How does a helical binder grip a surface that offers few charged handles? This site, on a lipoyl-binding domain-containing protein from Corynebacterium, is made of strands and loops rich in valine, alanine, proline and phenylalanine. A partner has to cover those nonpolar groups while satisfying the exposed backbone between them.

Target sequence: MIGPLNVYDSRTSDLTVCAGGSSRPGAVRVTLPFMDIFAPFAGHVRFEASDGQTVTTGDRLAVVEAVKVEAVVAAPGPGVVQRGSVEDFSRVDGGDLILRLTALPEPGQ

Starting design, an 83-residue minibinder: PDELLREVKEILRKSPERRRVLKNQIKQNREAAKELSPKDLEVMLINLLQIVGFSAAVIKAVLSARLDQMREIYDKVVDIVFN

A model of the two together, with the target as the first chain:
């Protein structure tokens, strides 16, 4: 038997149940807040930050290029870049999530 | 949005570094900003105002009810950043 409470895809429920059956201190994963970064309009995205790159406020993350305009997208705060499934030079629509930053405490206070 | 803009002004008064970053972003995106619809301008403002320290959710909540004023709000933010 695949003893997976995970099989019926009730992950939220399974997480709650597993918390009762496993050691919490060593099994609890810390979840950091995300800053969601969106394309300001439809176009092609060109990333300037690498996946896993540590950035600070104002660092350039990407450029979204349309026929007559382009916009630079910069980091709103310090964080680590997570470049999900959106590939370099791919087409995006306005309001699409193009990457996330895992927020960090301000580096180099 | 008057409360939000007042807070932006106060935060930027205390943080020349954030003001500098915002100036650079607005300059880099000046041409694009002229072409944006109110919905697209809202997205640009969400990205900009996160630099001040507001969460995207808070900014969306304030801005989404005022789509017809989006150009005016953007112009006020620019004025605050540069003046």
């Amino acid at each position: 038997m695949i003893g997976p409470l995970n099989v019926y895809d009730s992950r939220t429920s399974d997480l709650t149940v597993c918390a009762g059956g496993s050691s919490r201190p060593g099994a609890v994963r810390v979840t950091l807040p995300f800053m969601d970064i969106f394309a300001p309009f439809a176009g092609h995205v060109r990333f300037e930050a690498s996946d896993g790159q540590t950035v600070t406020t104002g660092d350039r993350l990407a450029v979204v290029e349309a026929v007559k305009v382009e916009a630079v997208v910069a980091a709103p705060g310090p964080g680590v870049v997570q470049r999900g499934s959106v590939e370099d030079f791919s087409r995006v629509d306005g309001g699409d999530l193009i990457l996330r930053l895992t927020a960090l405490p301000e580096p180099g206070q | 949005p008057d409360e939000l803009l007042r807070e932006v002004k106060e935060i930027l008064r205390k943080s020349p570094e954030r003001r500098r970053v915002l100036k650079n972003q607005i300059k880099q995106n000046r041409e694009a900003a002229k072409e944006l619809s109110p919905k697209d301008l809202e997205v640009m403002l969400i990205n900009l105002l996160q630099i001040v320290g507001f969460s995207a959710a808070v900014i969306k909540a304030v801005l989404s009810a005022r789509l017809d004023q989006m150009r005016e709000i953007y112009d006020k933010v620019v004025d605050i950043v540069f003046n």

All structures and binding effects here are computed, and none has been tested by experiment. Substitutions always refer to the binder, and each mutant is compared with the current lead, initially the starting design.

## Mutant 1

What do Arg18Lys and Ile51Ala do? Arg18, on helix 2, grazes target Glu106, while Ile51, on helix 3, rests on target Pro76.

Result: The ranking is essentially unchanged, so the lead stays. Lys18 has no stable contact, and binder Gln25 loses its hydrogen bond to the target Val72 backbone. Ala51 still reaches Pro76, suggesting that a small side chain suffices.

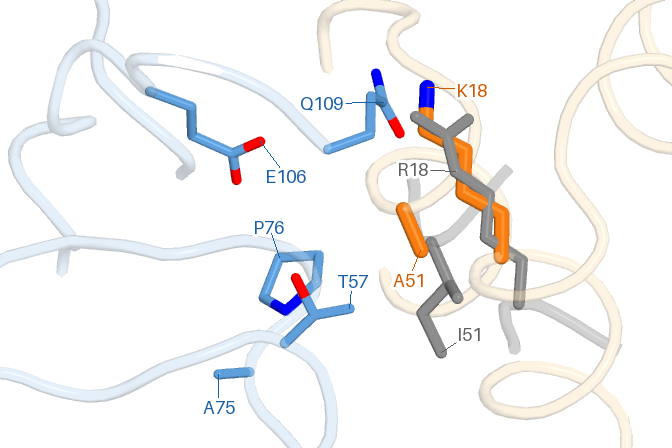
Ile51Ala and Arg18Lys near target Pro76 and Glu106, with old side chains gray, new ones orange and target residues blue. Dashes in these pictures mark polar contacts in a single prediction; the text goes by what most predictions agree on, which may be fewer bonds.

## Mutant 2

How does Ala32Ser fare with Ile51Val? Ala32, on helix 2, sits against target Phe41 and Val69, and Ile51 against Pro76.

Result: The mutant ranks about level and is not kept. Ser32 trades Phe41 for a hydrogen bond to the target Glu70 backbone, and Val51 retains Pro76. Binder Gln25 again loses its hydrogen bond, so gains and losses may cancel.

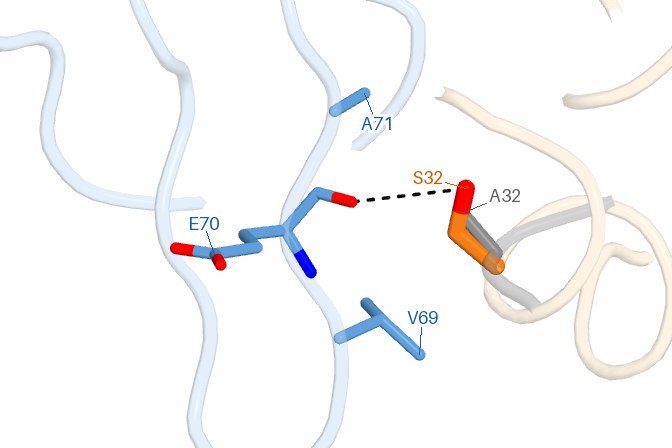
Ala32Ser beside target Val69, Glu70 and Ala71, with the old binder overlaid on the new pose.

## Mutant 3

What follows from Gln25Trp and Asp40Asn? Gln25, on helix 2, touches target Ala74 and hydrogen-bonds to the Val72 backbone. Asp40, on helix 3, lies against target Phe41.

Result: The pair is predicted to impair binding and is dropped. No reliable pose emerges. Tryptophan may be a poor fit against the strand, but the lost charge at 40 could also matter.

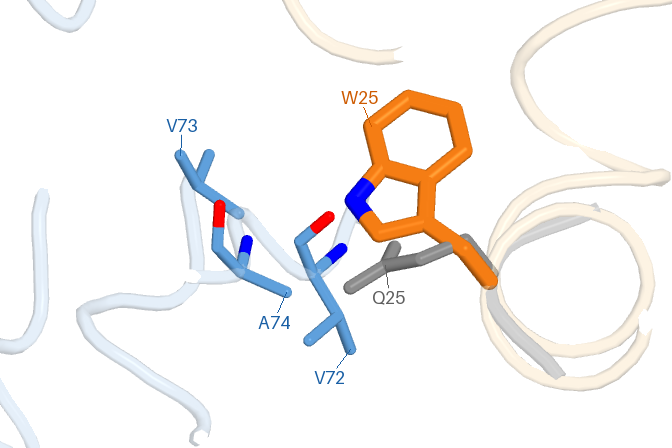
Gln25Trp near target Val72, Val73 and Ala74, with the mutant overlaid on the earlier pose.

## Mutant 4

And if Gln25Trp comes with Glu35Met? This alters the same strand contact along with a helix 2 glutamate that leans on target Val69.

Result: This mutant also ranks worse, and its placement is uncertain. Suspicion falls on the shared tryptophan, although it is never tested alone.

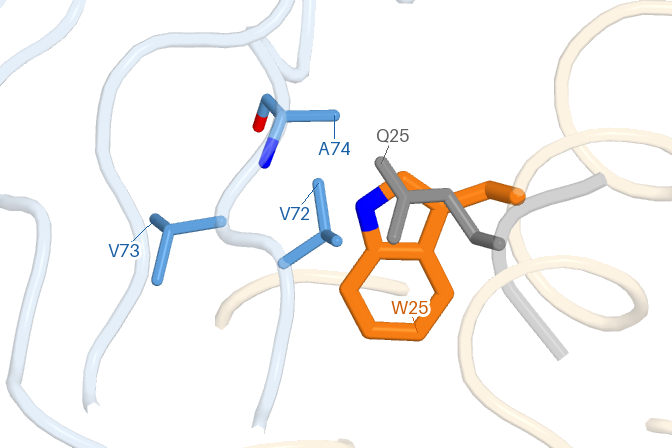
Gln25Trp beside target Val72, Val73 and Ala74.

## Mutant 5

What about Gln25Ser and Ala32Gly? Both shrink helix 2 residues, one meeting target Val72 and Ala74, the other Phe41 and Val69.

Result: The modelled interaction gets much weaker, with no trustworthy pose. Serine may fall short of the strand, while glycine removes a packing methyl group and tends to loosen helices.

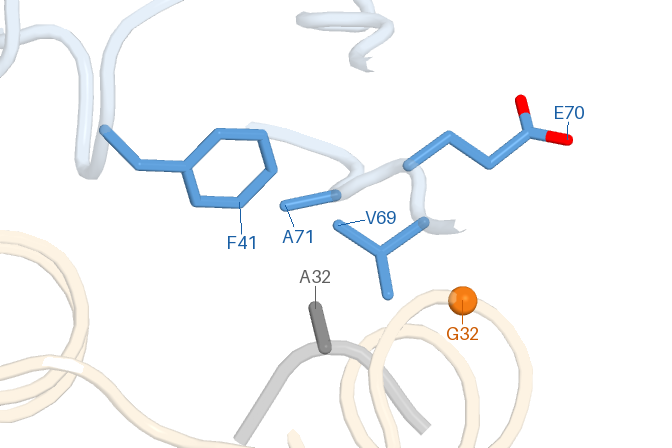
Ala32Gly near target Phe41 and Val69, with the mutant overlaid on the earlier pose.

## Mutant 6

What happens with Lys23Arg and Asn24Arg? Neither helix 2 residue has a lasting contact with the target.

Result: The pair is predicted to improve binding and becomes the current lead. Arg24 hydrogen-bonds to the target Gly58 backbone, while Arg23 makes no stable contact. Arginine's longer reach is a plausible explanation, though the two substitutions are not separated.

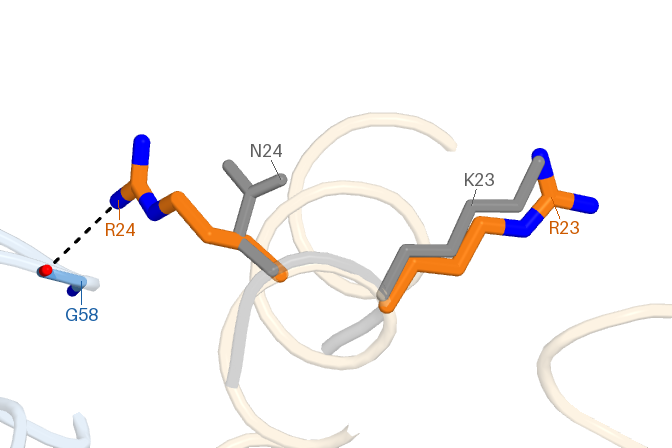
Asn24Arg and Lys23Arg, shown with target Gly58.

## Mutant 7

Does Val58Ser matter? This helix 4 valine has no regular partner on the target.

Result: The mutant ranks better and takes over as lead. The gain belongs to this single substitution, but Ser58 does not engage the target either, so contacts cannot explain it.

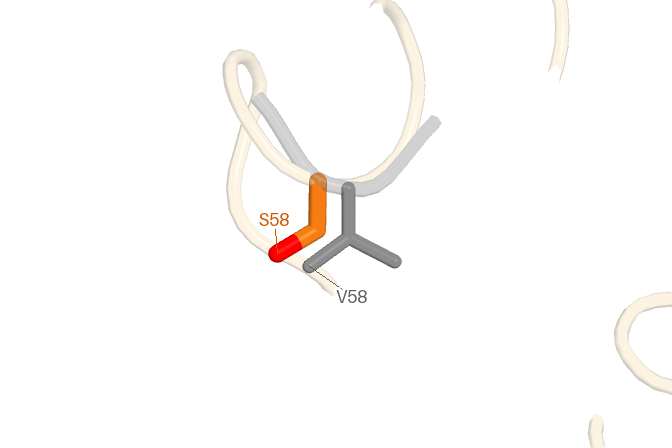
Val58Ser, with no target residue close enough to draw.

## Mutant 8

What do Asp2Glu, on helix 1, and Glu42Met, on helix 3, change? Neither original residue holds on to the target.

Result: Predicted binding stays about the same, and the lead stands. Neither replacement picks up a contact.

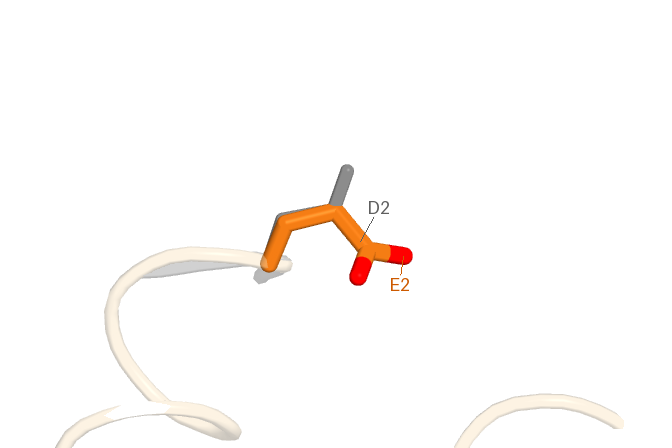
Asp2Glu, with the old binder overlaid on the new pose and no target residue nearby.

## Mutant 9

How do Leu36Phe and Ala56Val affect the fit? Leu36, in the loop after helix 2, rests on target Phe41, and Ala56, on helix 4, on target Phe38.

Result: The mutant ranks far worse. Both larger residues keep their partners, but binder Asn47 loses its hydrogen bond to the Phe38 backbone, and binder Gln25 and Val43 slip off target Ala74 and Gly95. The extra bulk may prop the surfaces apart.

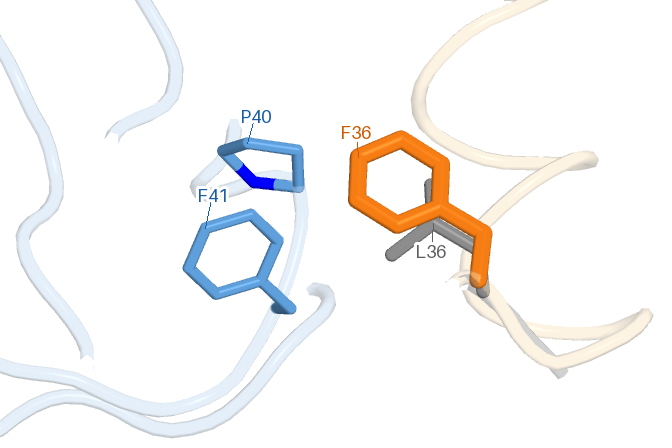
Leu36Phe beside target Pro40 and Phe41.

## Mutant 10

What comes of Val21Ile, Gln28Met and Leu36Val? On helix 2, Val21 covers target Thr57 and Gly58, and Gln28 meets Val72. Leu36 touches Phe41.

Result: The modelled interaction gets weaker. Met28 and Val36 keep their partners, but Ile21 retains only Thr57. Binder Gln25, Val43 and Met44 lose target Ala74, Gly95 and Pro40, respectively, which suggests that shape matters as much as nonpolar character.

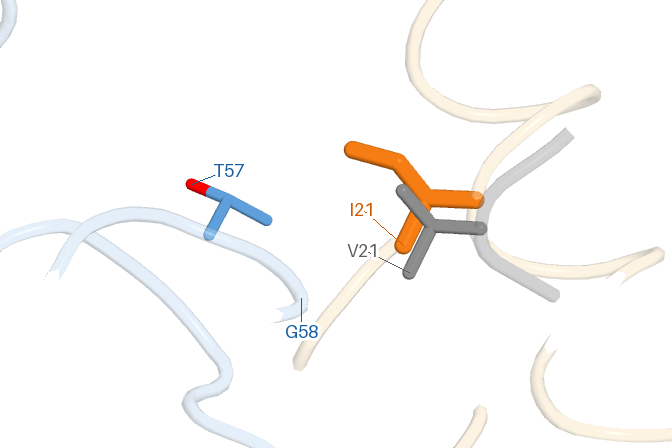
Val21Ile beside target Thr57 and Gly58.

## Mutant 11

What if Glu42Met joins Phe54Met and Ser55Pro, two substitutions in the loop before helix 4? None of these positions is in steady touch with the target.

Result: The trio is predicted to improve binding, and all three carry forward, though none gains a contact. Glu42Met made no apparent difference in mutant 8, which hints at the loop. Proline might stiffen it, but that remains an inference.

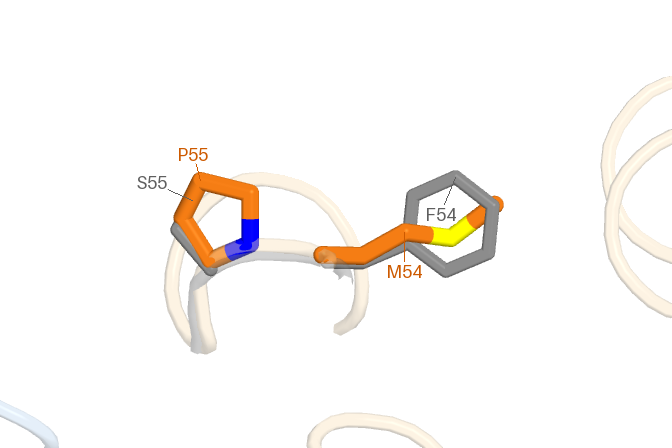
Phe54Met and Ser55Pro, with no target residue close enough to draw.

## Mutant 12

How do Glu35Lys and Lys60Arg play out? Glu35 leans on target Val69. Binder Lys60, on helix 4, touched target Phe38 at the start but no longer does so consistently.

Result: The modelled interaction gets stronger, making this the current lead. Lys35 hydrogen-bonds to the backbone of target Lys68, and binder Arg60 brushes Phe38. Lysine can donate to a backbone carbonyl where glutamate cannot, which may contribute.

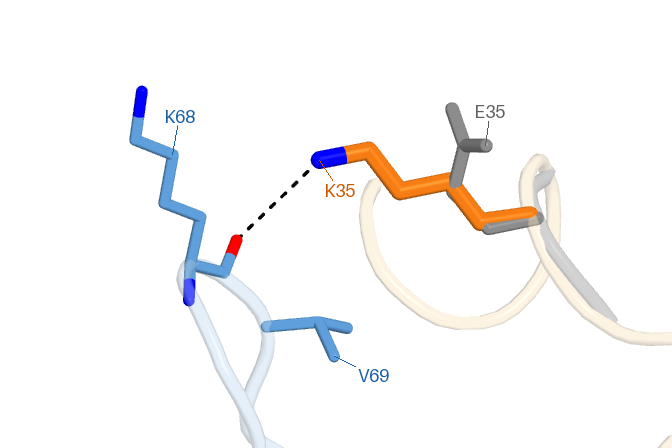
Glu35Lys beside target Lys68 and Val69.

## Mutant 13

What is the effect of Arg18Tyr, Leu36Ala and Ile51Gln? Arg18 now forms a salt bridge with target Glu106, while Leu36 and Ile51 cover target Phe41 and Pro76.

Result: The combination is predicted to impair binding severely, and no dependable pose is found. It removes a positive charge, trims one nonpolar contact and makes another polar, and any of these could be responsible.

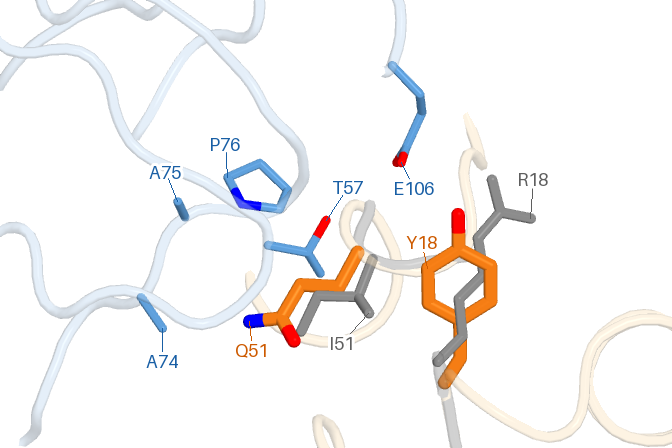
Ile51Gln and Arg18Tyr near target Pro76 and Glu106.

## Mutant 14

Do Glu7Arg, on helix 1, and Gln69Glu, in a binder loop, make a difference? Both alter charge at positions without a stable target contact.

Result: The ranking holds roughly steady, as does the lead. Neither new residue engages the target. Binder Asn47 and Ile51 add packing on target Phe38 and Thr57, without evident benefit.

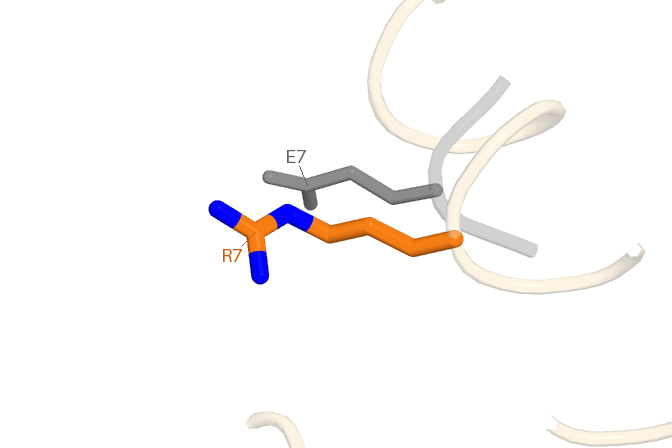
Glu7Arg, with no target residue close enough to draw.

## Mutant 15

Where do Gln25Val and Arg66Phe leave the design? Gln25 now simply rests on target Ala74, and Arg66, on helix 4, has no regular target partner.

Result: The mutant ranks worse. Val25 only skims Ala74, Phe66 finds no partner, and the salt bridge from binder Arg18 to target Glu106 disappears. Like tryptophan and serine, valine may lack glutamine's slender, flexible reach.

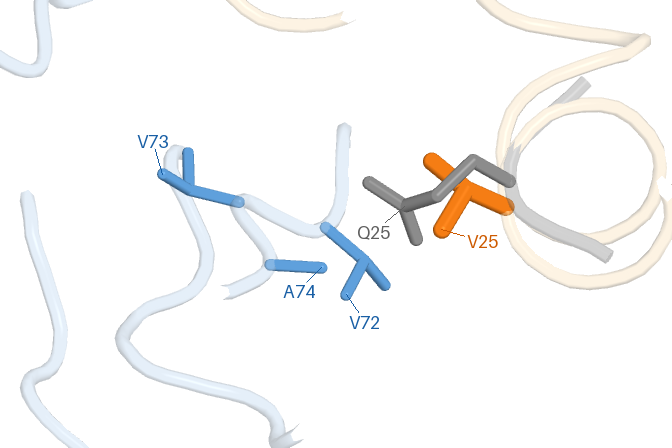
Gln25Val beside target Val72, Val73 and Ala74.

## Mutant 16

What do Asp2Glu, Arg30Glu and Leu67Pro bring? They fall in helix 1, helix 2 and the loop after helix 4, all without lasting target contacts.

Result: Predicted binding weakens. The replacements make no contacts that would explain this, though the charge reversal or the proline might disturb the binder's own fold.

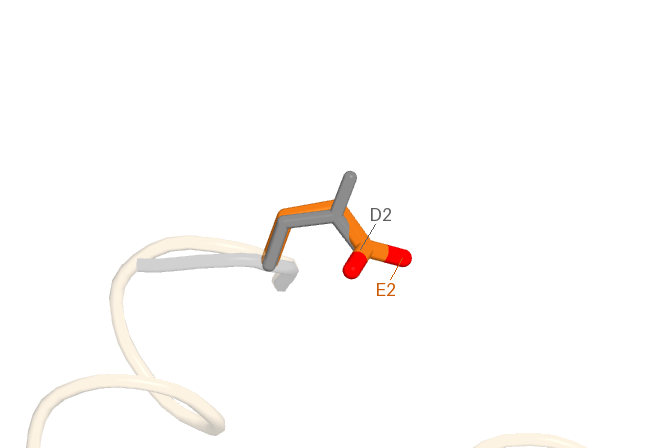
Asp2Glu, with no target residue close enough to draw.

## Mutant 17

How does Gln28Ala combine with Leu36Met? Gln28 lightly touches target Arg60 and Val72, and Leu36 lies on Phe41.

Result: The modelled interaction gets weaker, and the lead stays. Ala28 and binder Asn29 settle against Val72, and Met36 reaches both Pro40 and Phe41, but binder Met44 loses Pro40. Methionine may be displacing its neighbor instead of adding useful packing.

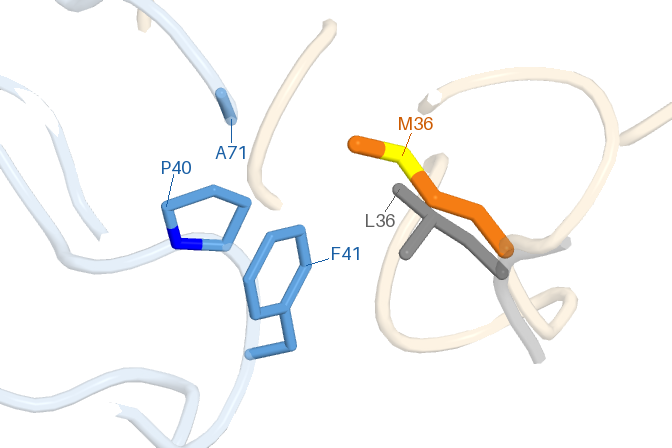
Leu36Met beside target Pro40, Phe41 and Ala71.

## What this target wants

The best design is mutant 12, which ranks far better than the start and has a confidently predicted interface. It carries Lys23Arg, Asn24Arg, Glu35Lys, Glu42Met, Phe54Met, Ser55Pro, Val58Ser and Lys60Arg.

Its sequence: PDELLREVKEILRKSPERRRVLRRQIKQNREAAKKLSPKDLMVMLINLLQIVGMPAASIRAVLSARLDQMREIYDKVVDIVFN

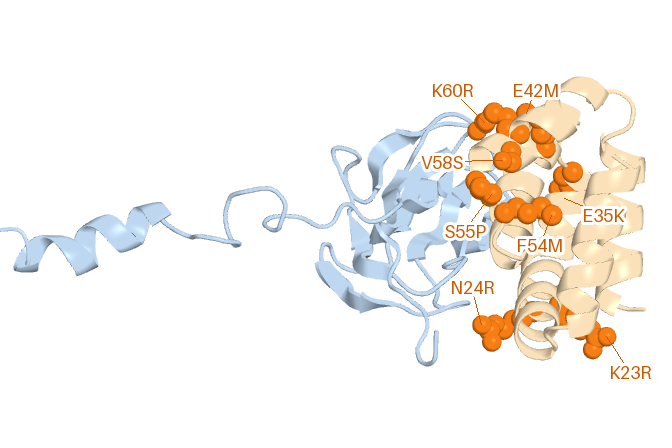
The final complex, with the target pale blue, the binder pale orange and side chains that differ from the start as orange spheres.

The predictions favor closely fitted, mostly nonpolar packing. Binder Leu36, Asp40, Val43, Met44 and Ile46 cover the target patch of Phe38, Pro40 and Phe41. Binder Val21 meets target Thr57 and Gly58, Gln25 meets Ala74, and Ile51 meets Pro76, where alanine and valine also appear tolerated.

They also favor polar side chains that reach the target's backbone. Binder Asn29, Asn47 and Gln50 hydrogen-bond to target Val72, Phe38 and Asp36, although these three are never varied. The long, basic Arg24 and Lys35 reach the backbone of target Gly58 and Lys68, and Arg18 adds a salt bridge to target Glu106. Away from the interface, Ser58 is favored, as is Met54 with Pro55 and Met42, for reasons the contacts do not reveal.

The main thing to avoid is reshaping binder Gln25 or Leu36. Every mutant that replaces either ranks worse, whether the new residue is larger or smaller, though each carries other substitutions too. Glycine at 32 and added bulk at 56 warrant caution on thinner evidence.